# Nanobody variants against a bacterial MobA-like NTP transferase domain-containing protein

Target sequence: MQRIAALVLAGGLSRRLGYPKQLVELCGKPALQWVLDAVQRTSLEPRVLVLNPDVARSRALETEGFIVVVNERAGEGQSTSIRAGLAVLPDDVDAVVFFLGDQPFVNPAVAALLVDRFRATRAAIVRPRYADGPGHPILIARRLFPELLALEGDTGARPVLARHRDEIVTCDVPERSIPLDLDTPEDIERARQLCREQCHEP

Starting nanobody (VHH) sequence: EVQLVESGGGLVQPGRSLTLSCAASGFTVSTNFMGWYRQAPGKQRELVAAILLEYIYYADSVKGRFTISRDNAKNSIYLQMNSLRPEDTALYYCAAFVKRTLERYWGQGTQVTVSS

Computed backbone of the complex, before any changes:
């Protein structure tokens, strides 16, 4: 029986915005809370959330059902958050689905498709393909954890994906575009527009 | 506290073998990430080999020539380096990522020089 975990990477320091983008409210909820709510609709277990200290101290999030890891070294790059999250996983986890904490409108059904494809293929990496390109969430198999733990700097998992590009299995997904990132004030405006549209649709 | 002590470096001729050792204290090697990195003069540090539980990684440049192993009784890891080439010349570091502390630790490094 394969055990597949969720890992939410939300350690980013939000330097361009001047305040924590994880906590920006979208229709009455923090942006990161949208991600957590989506992950809770998945079958993934255990569920790990990696935060920077400032977001953790705010206590603005409902984190029931998550193993929360506070990454004191978040300023040194995303590799530190990946390592911190992997370190708390049980030894019997066979794969991890990585979620980005700045993509509030992630569709949990995409994670289910990644899991189904992993179980069918036992691939090292399973990645969704949206109409406008590949994106997140991304599933990475346990056999690649040594490479992930060895990462340095602020590249995230990209060097591992590049090294294994011929082993990546893609899932064509019904979503038209990659989920919106929250990086700029314009992104926040777009996200508020999108969440208002979802709130008015039954 | 956590310490990593490398040994076994030296000067060897091309085609010969060398075994590096890394003795760990303050944590258990069997359940934590352990790796060997190397840094040649003027180059960035690169991962050479790593072990986590039953999973092992080797860089393409060393596959088939280098073997990482673990001795839980001695709380140590090793790097058996066969068929050494001049381009293997580097300072070799033992590294660990320890779950209990959520920190990465480095040894002092041991020099390997492959030269005629």
């Amino acid at each position: 029986m394969q055990r597949i975990a969720a890992l939410v990477l939300a350690g980013g320091l939000s330097r361009r915005l001047g305040y924590p983008k994880q906590l920006v409210e979208l229709c009455g909820k923090p942006a990161l809370q949208w991600v957590l709510d989506a992950v809770q609709r998945t079958s993934l277990e255990p569920r790990v959330l990696v935060l920077n200290p400032d977001v953790a101290r705010s206590r603005a999030l409902e984190t029931e059902g998550f193993i929360v890891v506070v990454n004191e070294r978040a300023g040194e790059g995303q590799s530190t958050s990946i390592r911190a999250g992997l370190a708390v996983l049980p030894d019997d986890v066979d794969a991890v689905v990585f979620f980005l904490g700045d993509q509030p409108f992630v569709n949990p059904a995409v994670a289910a498709l990644l899991v189904d494809r992993f179980r069918a293929t036992r691939a090292a990496i399973v990645r969704p393909r949206y109409a406008d390109g590949p994106g997140h969430p991304i599933l990475i198999a346990r056999r690649l954890f040594p490479e992930l733990l060895a990462l340095e700097g602020d590249t995230g998992a990209r060097p591992v994906l590049a090294r294994h590009r011929d082993e990546i299995v893609t899932c064509d997904v019904p979503e038209r575009s990659i989920p919106l990132d929250l990086d700029t004030p314009e992104d926040i405006e777009r996200a508020r527009q999108l969440c208002r549209e979802q709130c008015h649709e039954p | 506290e956590v310490q990593l002590v490398e040994s076994g470096g030296g000067l060897v001729q091309p085609g010969r073998s060398l075994t590096l050792s890394c003795a760990a204290s303050g944590f258990t090697v069997s359940t934590n990430f352990m790796g060997w990195y190397r840094q040649a003069p003027g180059k960035q540090r690169e991962l050479v080999a790593a072990i986590l539980l039953e999973y092992i990684y080797y860089a393409d440049s060393v596959k088939g020539r280098f073997t990482i192993s673990r001795d839980n009784a001695k709380n140590s890891i090793y790097l058996q380096m066969n068929s050494l080439r001049p381009e293997d010349t580097a300072l070799y570091y033992c590294a660990a990522f320890v779950k209990r502390t959520l920190e990465r630790y480095w040894g002092q490094g041991t020099q390997v020089t492959v030269s005629s």

The site on this bacterial MobA-like protein included helical surfaces at target Arg83 to Ala87, Arg142 to Ala150 and Arg163, along with the target loop residues Arg73, Asp91 and Glu152. In the starting nanobody, CDR1 lay against target Pro146, Leu149 and Ala150, and CDR2 reached the charged residues nearby. CDR3 extended across target Arg73, Arg83, Ala87 and Asp91, while the framework met target Ala150 and Glu152.

Numbering is sequential along each chain rather than by an antibody scheme, and residues not marked as the target's belong to the nanobody. Each step was made on, and compared with, the current lead, meaning the best design up to that point. All structures and binding effects came from computation, not measurement.

## CDR2 and CDR3 at the charged edges

The first step put leucine in place of Tyr57 in CDR2, and predicted binding was weaker. The tyrosine had rested against target Glu147 and Arg163. The leucine variant could not be placed reliably on the target, so its contacts were unknown. A shorter, branched side chain may have been unable to cover the surface that the ring had reached.

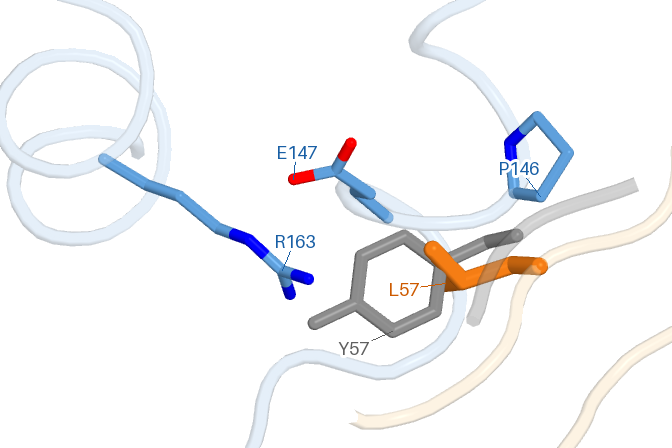
Leucine in place of Tyr57, with the old side chain in gray, the new one in orange, and target Pro146, Glu147 and Arg163 in blue. These views use one predicted model apiece and draw its polar contacts as dashes; the text follows the consensus of the predictions, so the two can differ.

Arginine in place of Glu103 in CDR3 was computed to be unfavorable. The glutamate had formed a salt bridge with target Arg73, and no dependable model of the complex emerged after the mutation. Reversing the charge probably turned an attraction into a repulsion.

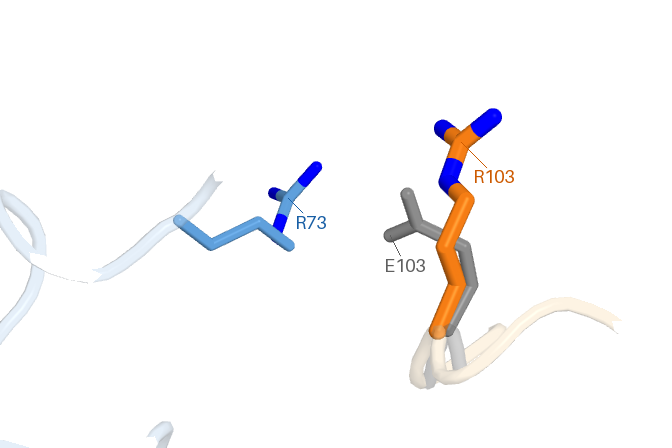
Arginine in place of Glu103, shown with target Arg73.

Arginine in place of Tyr57 gave a predicted gain, and the variant became the current lead. Where tyrosine had touched target Glu147 and Arg163, arginine lay along target Pro146 and Glu147 and formed a salt bridge with the latter. Leu52 also came into contact with target Leu149. The long, flexible side chain appeared to offer both packing and a complementary charge in this setting.

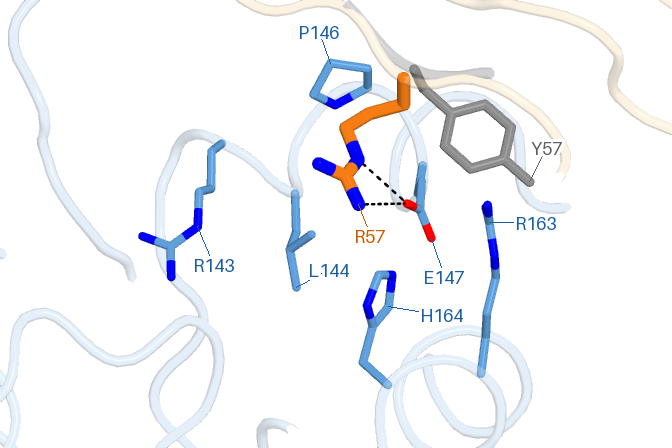
Arginine in place of Tyr57, with target residues including Pro146, Glu147 and Arg163.

With glutamate in place of Tyr55 in CDR2, predicted binding was far stronger, and the mutation was carried forward. Glutamate preserved the tyrosine's contacts with target Arg142, Arg143 and Pro146 and added a salt bridge to target Arg142. The adjacent arginines made this patch positive, which probably explained why an acid suited it so much better than a neutral ring.

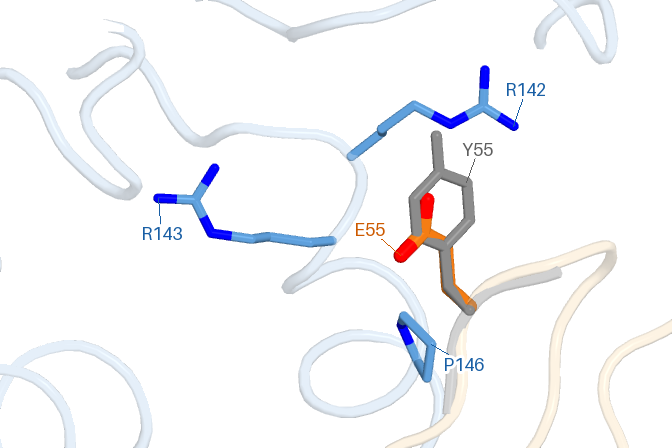
Glutamate in place of Tyr55, beside target Arg142, Arg143 and Pro146.

## The helical face around target Pro146

Valine in place of Phe33 in CDR1 produced a large predicted loss. The phenyl ring had covered target Pro146, Leu149 and Ala150, a nonpolar patch on the helix, and the valine variant had no reliably modelled binding position. Valine is also hydrophobic but much shorter, suggesting that this patch needed reach and breadth as well as nonpolar character.

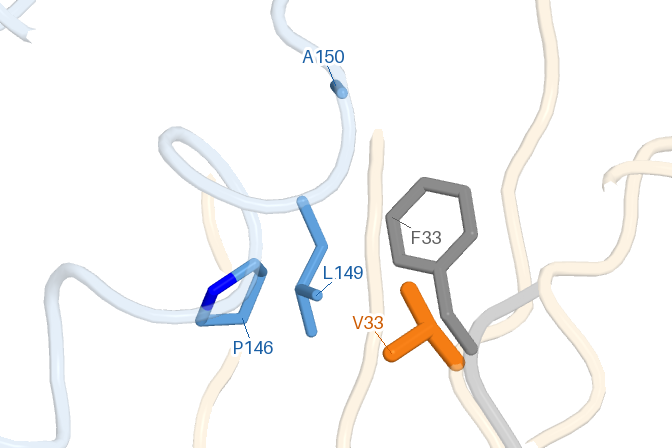
Valine in place of Phe33, shown with target Pro146, Leu149 and Ala150.

The variant with phenylalanine in place of Arg57 outperformed the current lead in silico and replaced it. The ring gave up the salt bridge to target Glu147 and the contact with target Pro146, settling against target Glu147 and Arg163. A neutral ring may have fitted this mixed-charge surface better than a cation did. Arginine had earlier beaten the similar tyrosine, however, so the preference may have depended on neighbors such as the newly introduced Glu55.

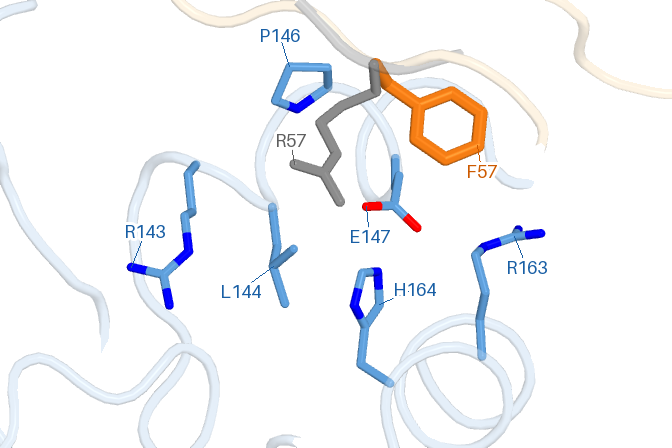
Phenylalanine in place of Arg57, with target residues including Pro146, Glu147 and Arg163.

## CDR3 and CDR2 across the target helices

Tyrosine in place of Arg104 in CDR3 weakened predicted binding. Although close to the like charge of target Arg83, the arginine in the current lead had packed against that residue, hydrogen bonded to the backbone of target Leu149, Ala150 and Leu151, and paired with target Glu152. Tyrosine retained only the packing with target Arg83 and the bond to target Leu149. Elsewhere, Tyr37 lost its hold on target Ala150, and Trp106 parted from target Glu152. These losses apparently outweighed any relief of repulsion.

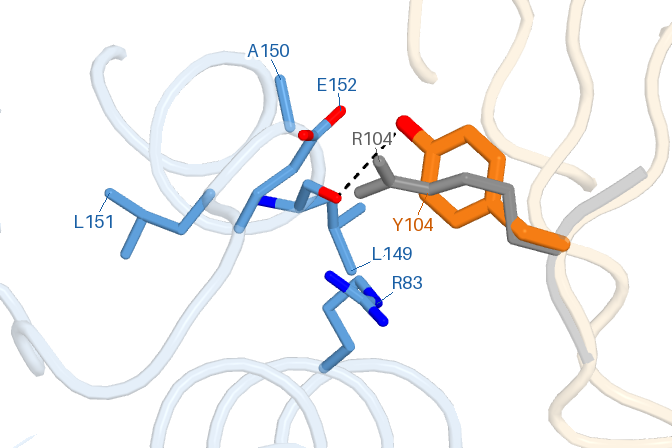
Tyrosine in place of Arg104, shown with target Arg83 and Leu149 through Glu152.

The next step combined tyrosine in place of Leu52 with serine in place of Arg104. The variant was predicted to bind more tightly, and both mutations were kept. In CDR2, Tyr52 extended the leucine's contact with target Leu149 to include target Phe145 and Pro146. Ser104 surrendered the arginine's backbone bonds and salt bridge but hydrogen bonded to target Arg83, with no opposing positive charge. Packing of Tyr37 on target Ala150 and of Trp106 on target Glu152 was lost. Broader nonpolar coverage, reduced repulsion or both could have been responsible, since neither mutation was examined alone.

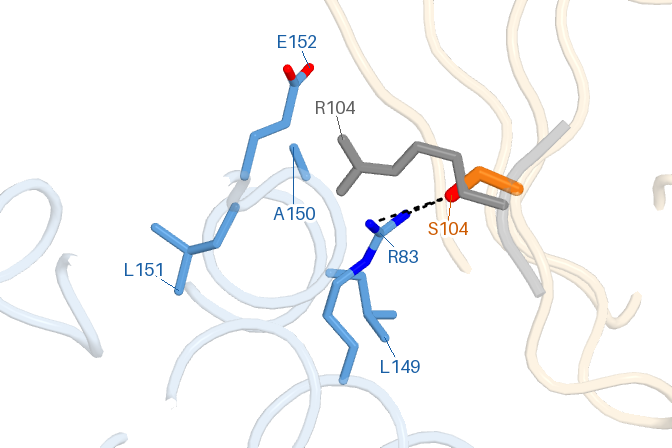
Serine in place of Arg104, shown with target Arg83 and Leu149 through Glu152.

Leucine in place of Lys99 in CDR3 underperformed in silico. Both side chains touched target Ala87, but only lysine could form the salt bridge with target Asp91. Leu47 also lost contact with target Ala150, as did Phe97 with target Ala87. The charged tip of the lysine therefore seemed to contribute something that hydrocarbon alone could not supply.

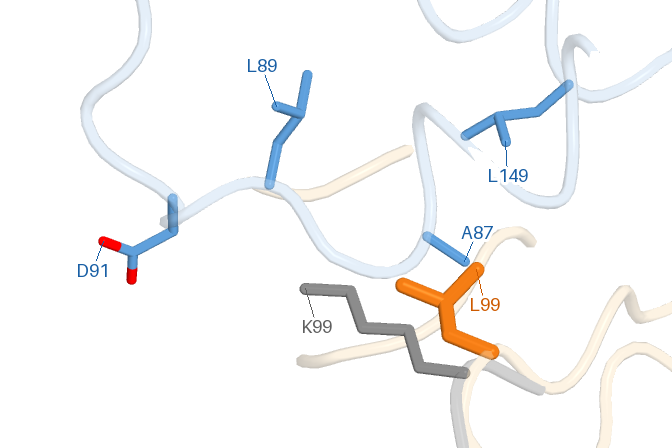
Leucine in place of Lys99, shown with target Ala87, Leu89, Asp91 and Leu149.

A predicted loss followed from valine in place of Ala50 in CDR2. Alanine had only grazed target Pro146, whereas valine made fuller contact with it, but framework Leu47 separated from target Ala150. The added branching may have disturbed the neighboring fit, so that a closer local contact came at a cost to the interface as a whole.

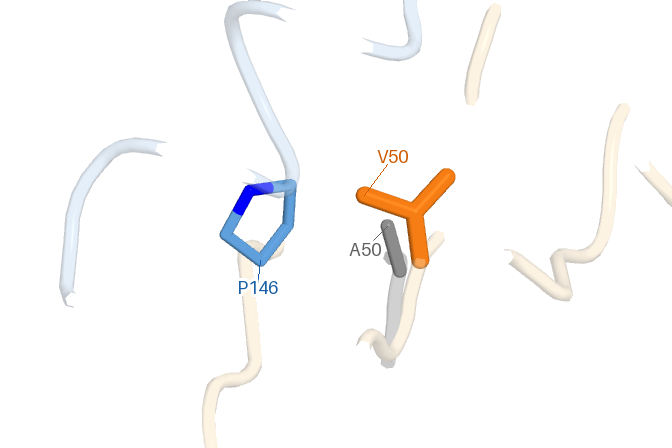
Valine in place of Ala50, beside target Pro146.

Threonine in place of Glu103 left predicted binding about the same, and the current lead was retained. Glutamate's packing and salt bridge with target Arg73 gave way to a hydrogen bond with the same residue. Taken with the earlier arginine variant, this suggested that a neutral polar partner could serve here about as well as an acid, while a positive one could not.

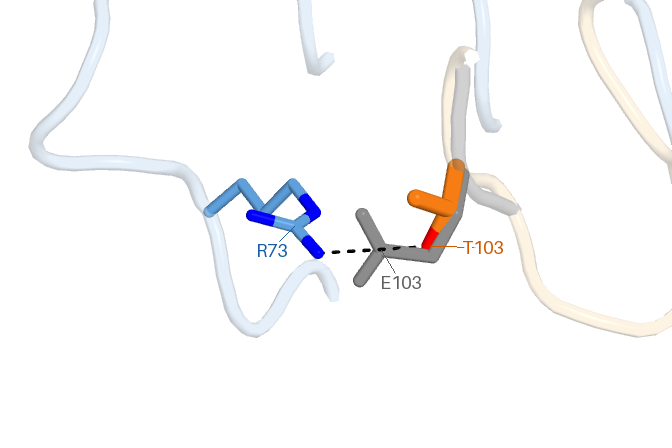
Threonine in place of Glu103, beside target Arg73.

Tyrosine in place of Phe97 in CDR3 was computed to be roughly neutral and was not adopted. The ring still lay against target Arg83 and Ala87, and it gained a hydrogen bond to the backbone of target Ala84 while losing contact with target Leu149. The polar gain and nonpolar loss may have offset each other.

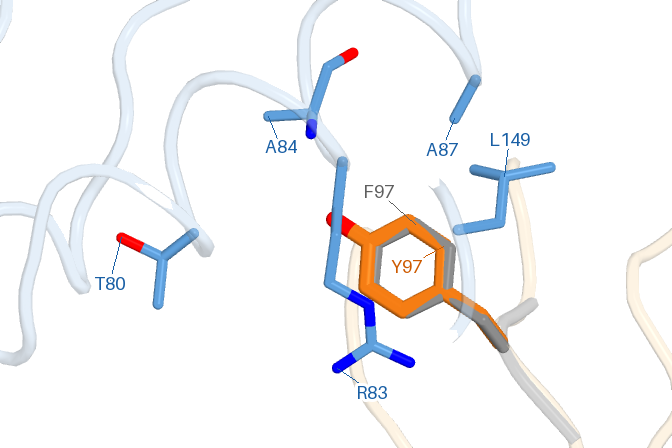
Tyrosine in place of Phe97, with target residues including Arg83, Ala84, Ala87 and Leu149.

## The patches at target Arg142 and Arg163

With tryptophan in place of Glu55, the nanobody was predicted to bind far more weakly. The indole touched target Arg143 and Pro146 but lost both the packing and the salt bridge with target Arg142. Phe97 also left target Ala87, and a new contact between Trp106 and target Glu152 did not compensate. Aromatic bulk appeared to be a poor substitute for negative charge at this basic patch.

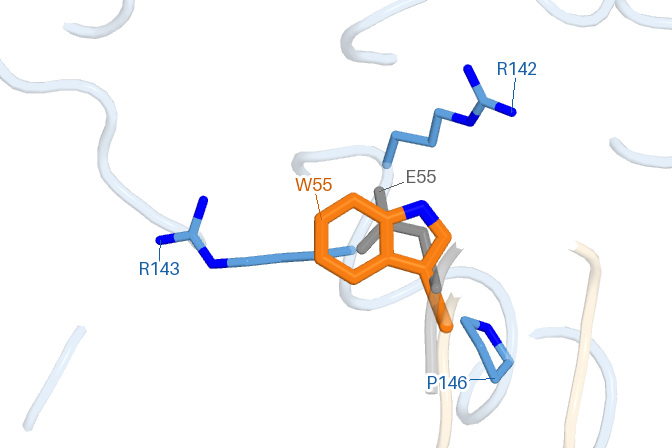
Tryptophan in place of Glu55, shown with target Arg142, Arg143 and Pro146.

Tyrosine in place of Glu55, together with lysine in place of Ser104, was computed to be strongly unfavorable. Tyr55 maintained contact with target Arg142, Arg143 and Pro146 but lacked the salt bridge. Lys104 replaced serine's hydrogen bond to target Arg83 with a nearby like charge, and Leu102 lost contact with target Ala84. Both mutations plausibly worsened the charge match. Their shares could not be separated, although the earlier comparison of tyrosine and glutamate pointed to a substantial cost at position 55.

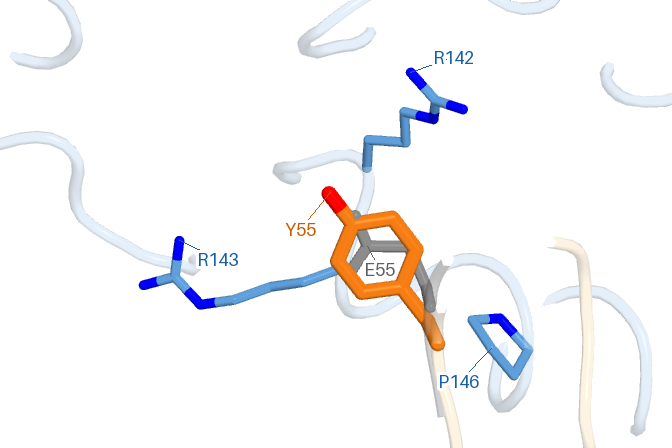
Tyrosine in place of Glu55, beside target Arg142, Arg143 and Pro146.

Aspartate in place of Glu54 in CDR2 made no appreciable difference in silico, so glutamate stayed. Each acid formed a salt bridge with target Arg142. The pairing seemed able to accommodate a side chain shorter by a methylene group.

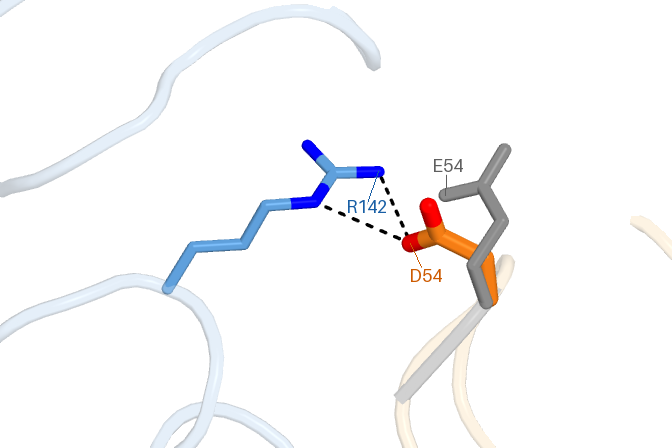
Aspartate in place of Glu54, beside target Arg142.

Predicted binding was weaker with arginine in place of Phe57. The ring had rested on target Glu147 and Arg163; arginine contacted target Pro146 and formed a salt bridge with target Glu147, but brought its charge close to target Arg163. Tyr37 and Ala50 gained contacts with target Ala150 and Pro146, respectively, and the Tyr58 backbone bonded to target Arg163, while Tyr52 lost target Phe145. Repulsion and the lost aromatic contact may have outweighed these additions.

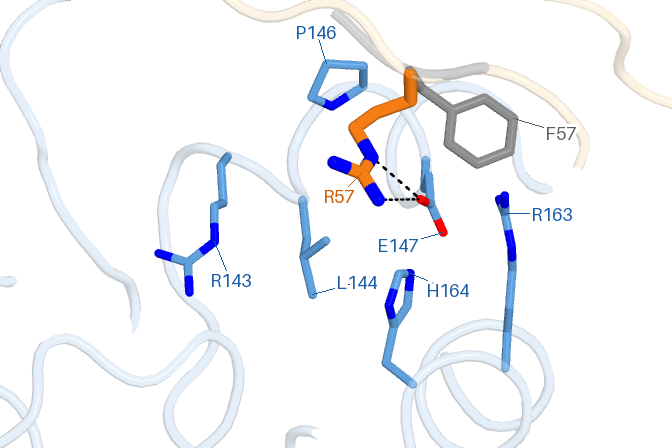
Arginine in place of Phe57, with target residues including Pro146, Glu147 and Arg163.

The variant with tyrosine in place of Phe57 was computed to be on a par with the current lead and was not carried forward. It kept the ring's contacts with target Glu147 and Arg163 and added a hydrogen bond to the latter. That bond may have done little more than replace those the hydroxyl would otherwise make with water.

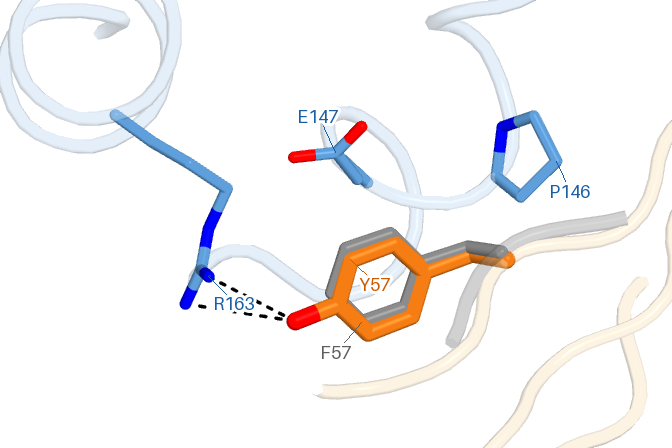
Tyrosine in place of Phe57, shown with target Pro146, Glu147 and Arg163.

## The interface as a whole

Sequence of the best design: EVQLVESGGGLVQPGRSLTLSCAASGFTVSTNFMGWYRQAPGKQRELVAAIYLEEIFYADSVKGRFTISRDNAKNSIYLQMNSLRPEDTALYYCAAFVKRTLESYWGQGTQVTVSS

This design carried tyrosine in place of Leu52, glutamate in place of Tyr55, phenylalanine in place of Tyr57 and serine in place of Arg104. Its predicted binding was far stronger than that of the starting nanobody, and its interface was modelled with confidence.

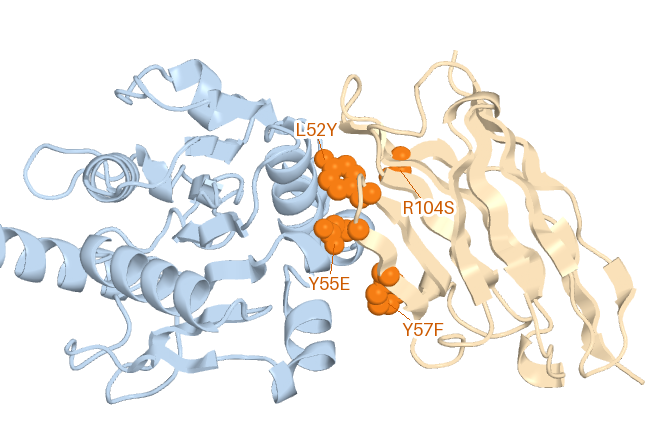
The whole final complex, with the target in pale blue, the nanobody in pale orange and the side chains that differ from the start as orange spheres.

The predictions favored aromatic coverage of the nonpolar face formed by target Phe145, Pro146, Leu149 and Ala150. Phe33 had the clearest support there, while Tyr52 was favored as part of a pair with Ser104. Either phenylalanine or tyrosine suited position 97, against target Arg83 and Ala87. The same was true of position 57, against target Glu147 and Arg163, in the final background.

Around this core, the predictions favored complementary charges and polar groups: above all Glu55 against target Arg142, along with Lys99 against target Asp91. Either acid served at position 54, and glutamate or threonine at position 103 facing target Arg73. Framework Arg45 and Leu47 contacted target Glu152 and Ala150 but were never varied.

The predictions disfavored smaller aliphatic side chains at positions 33 and 57, aromatics at 55, added bulk at 50, loss of the charge at 99 and tyrosine at 104. They also cautioned against positive charge near target arginines, most clearly at position 103 and, in designs carrying Glu55, at position 57.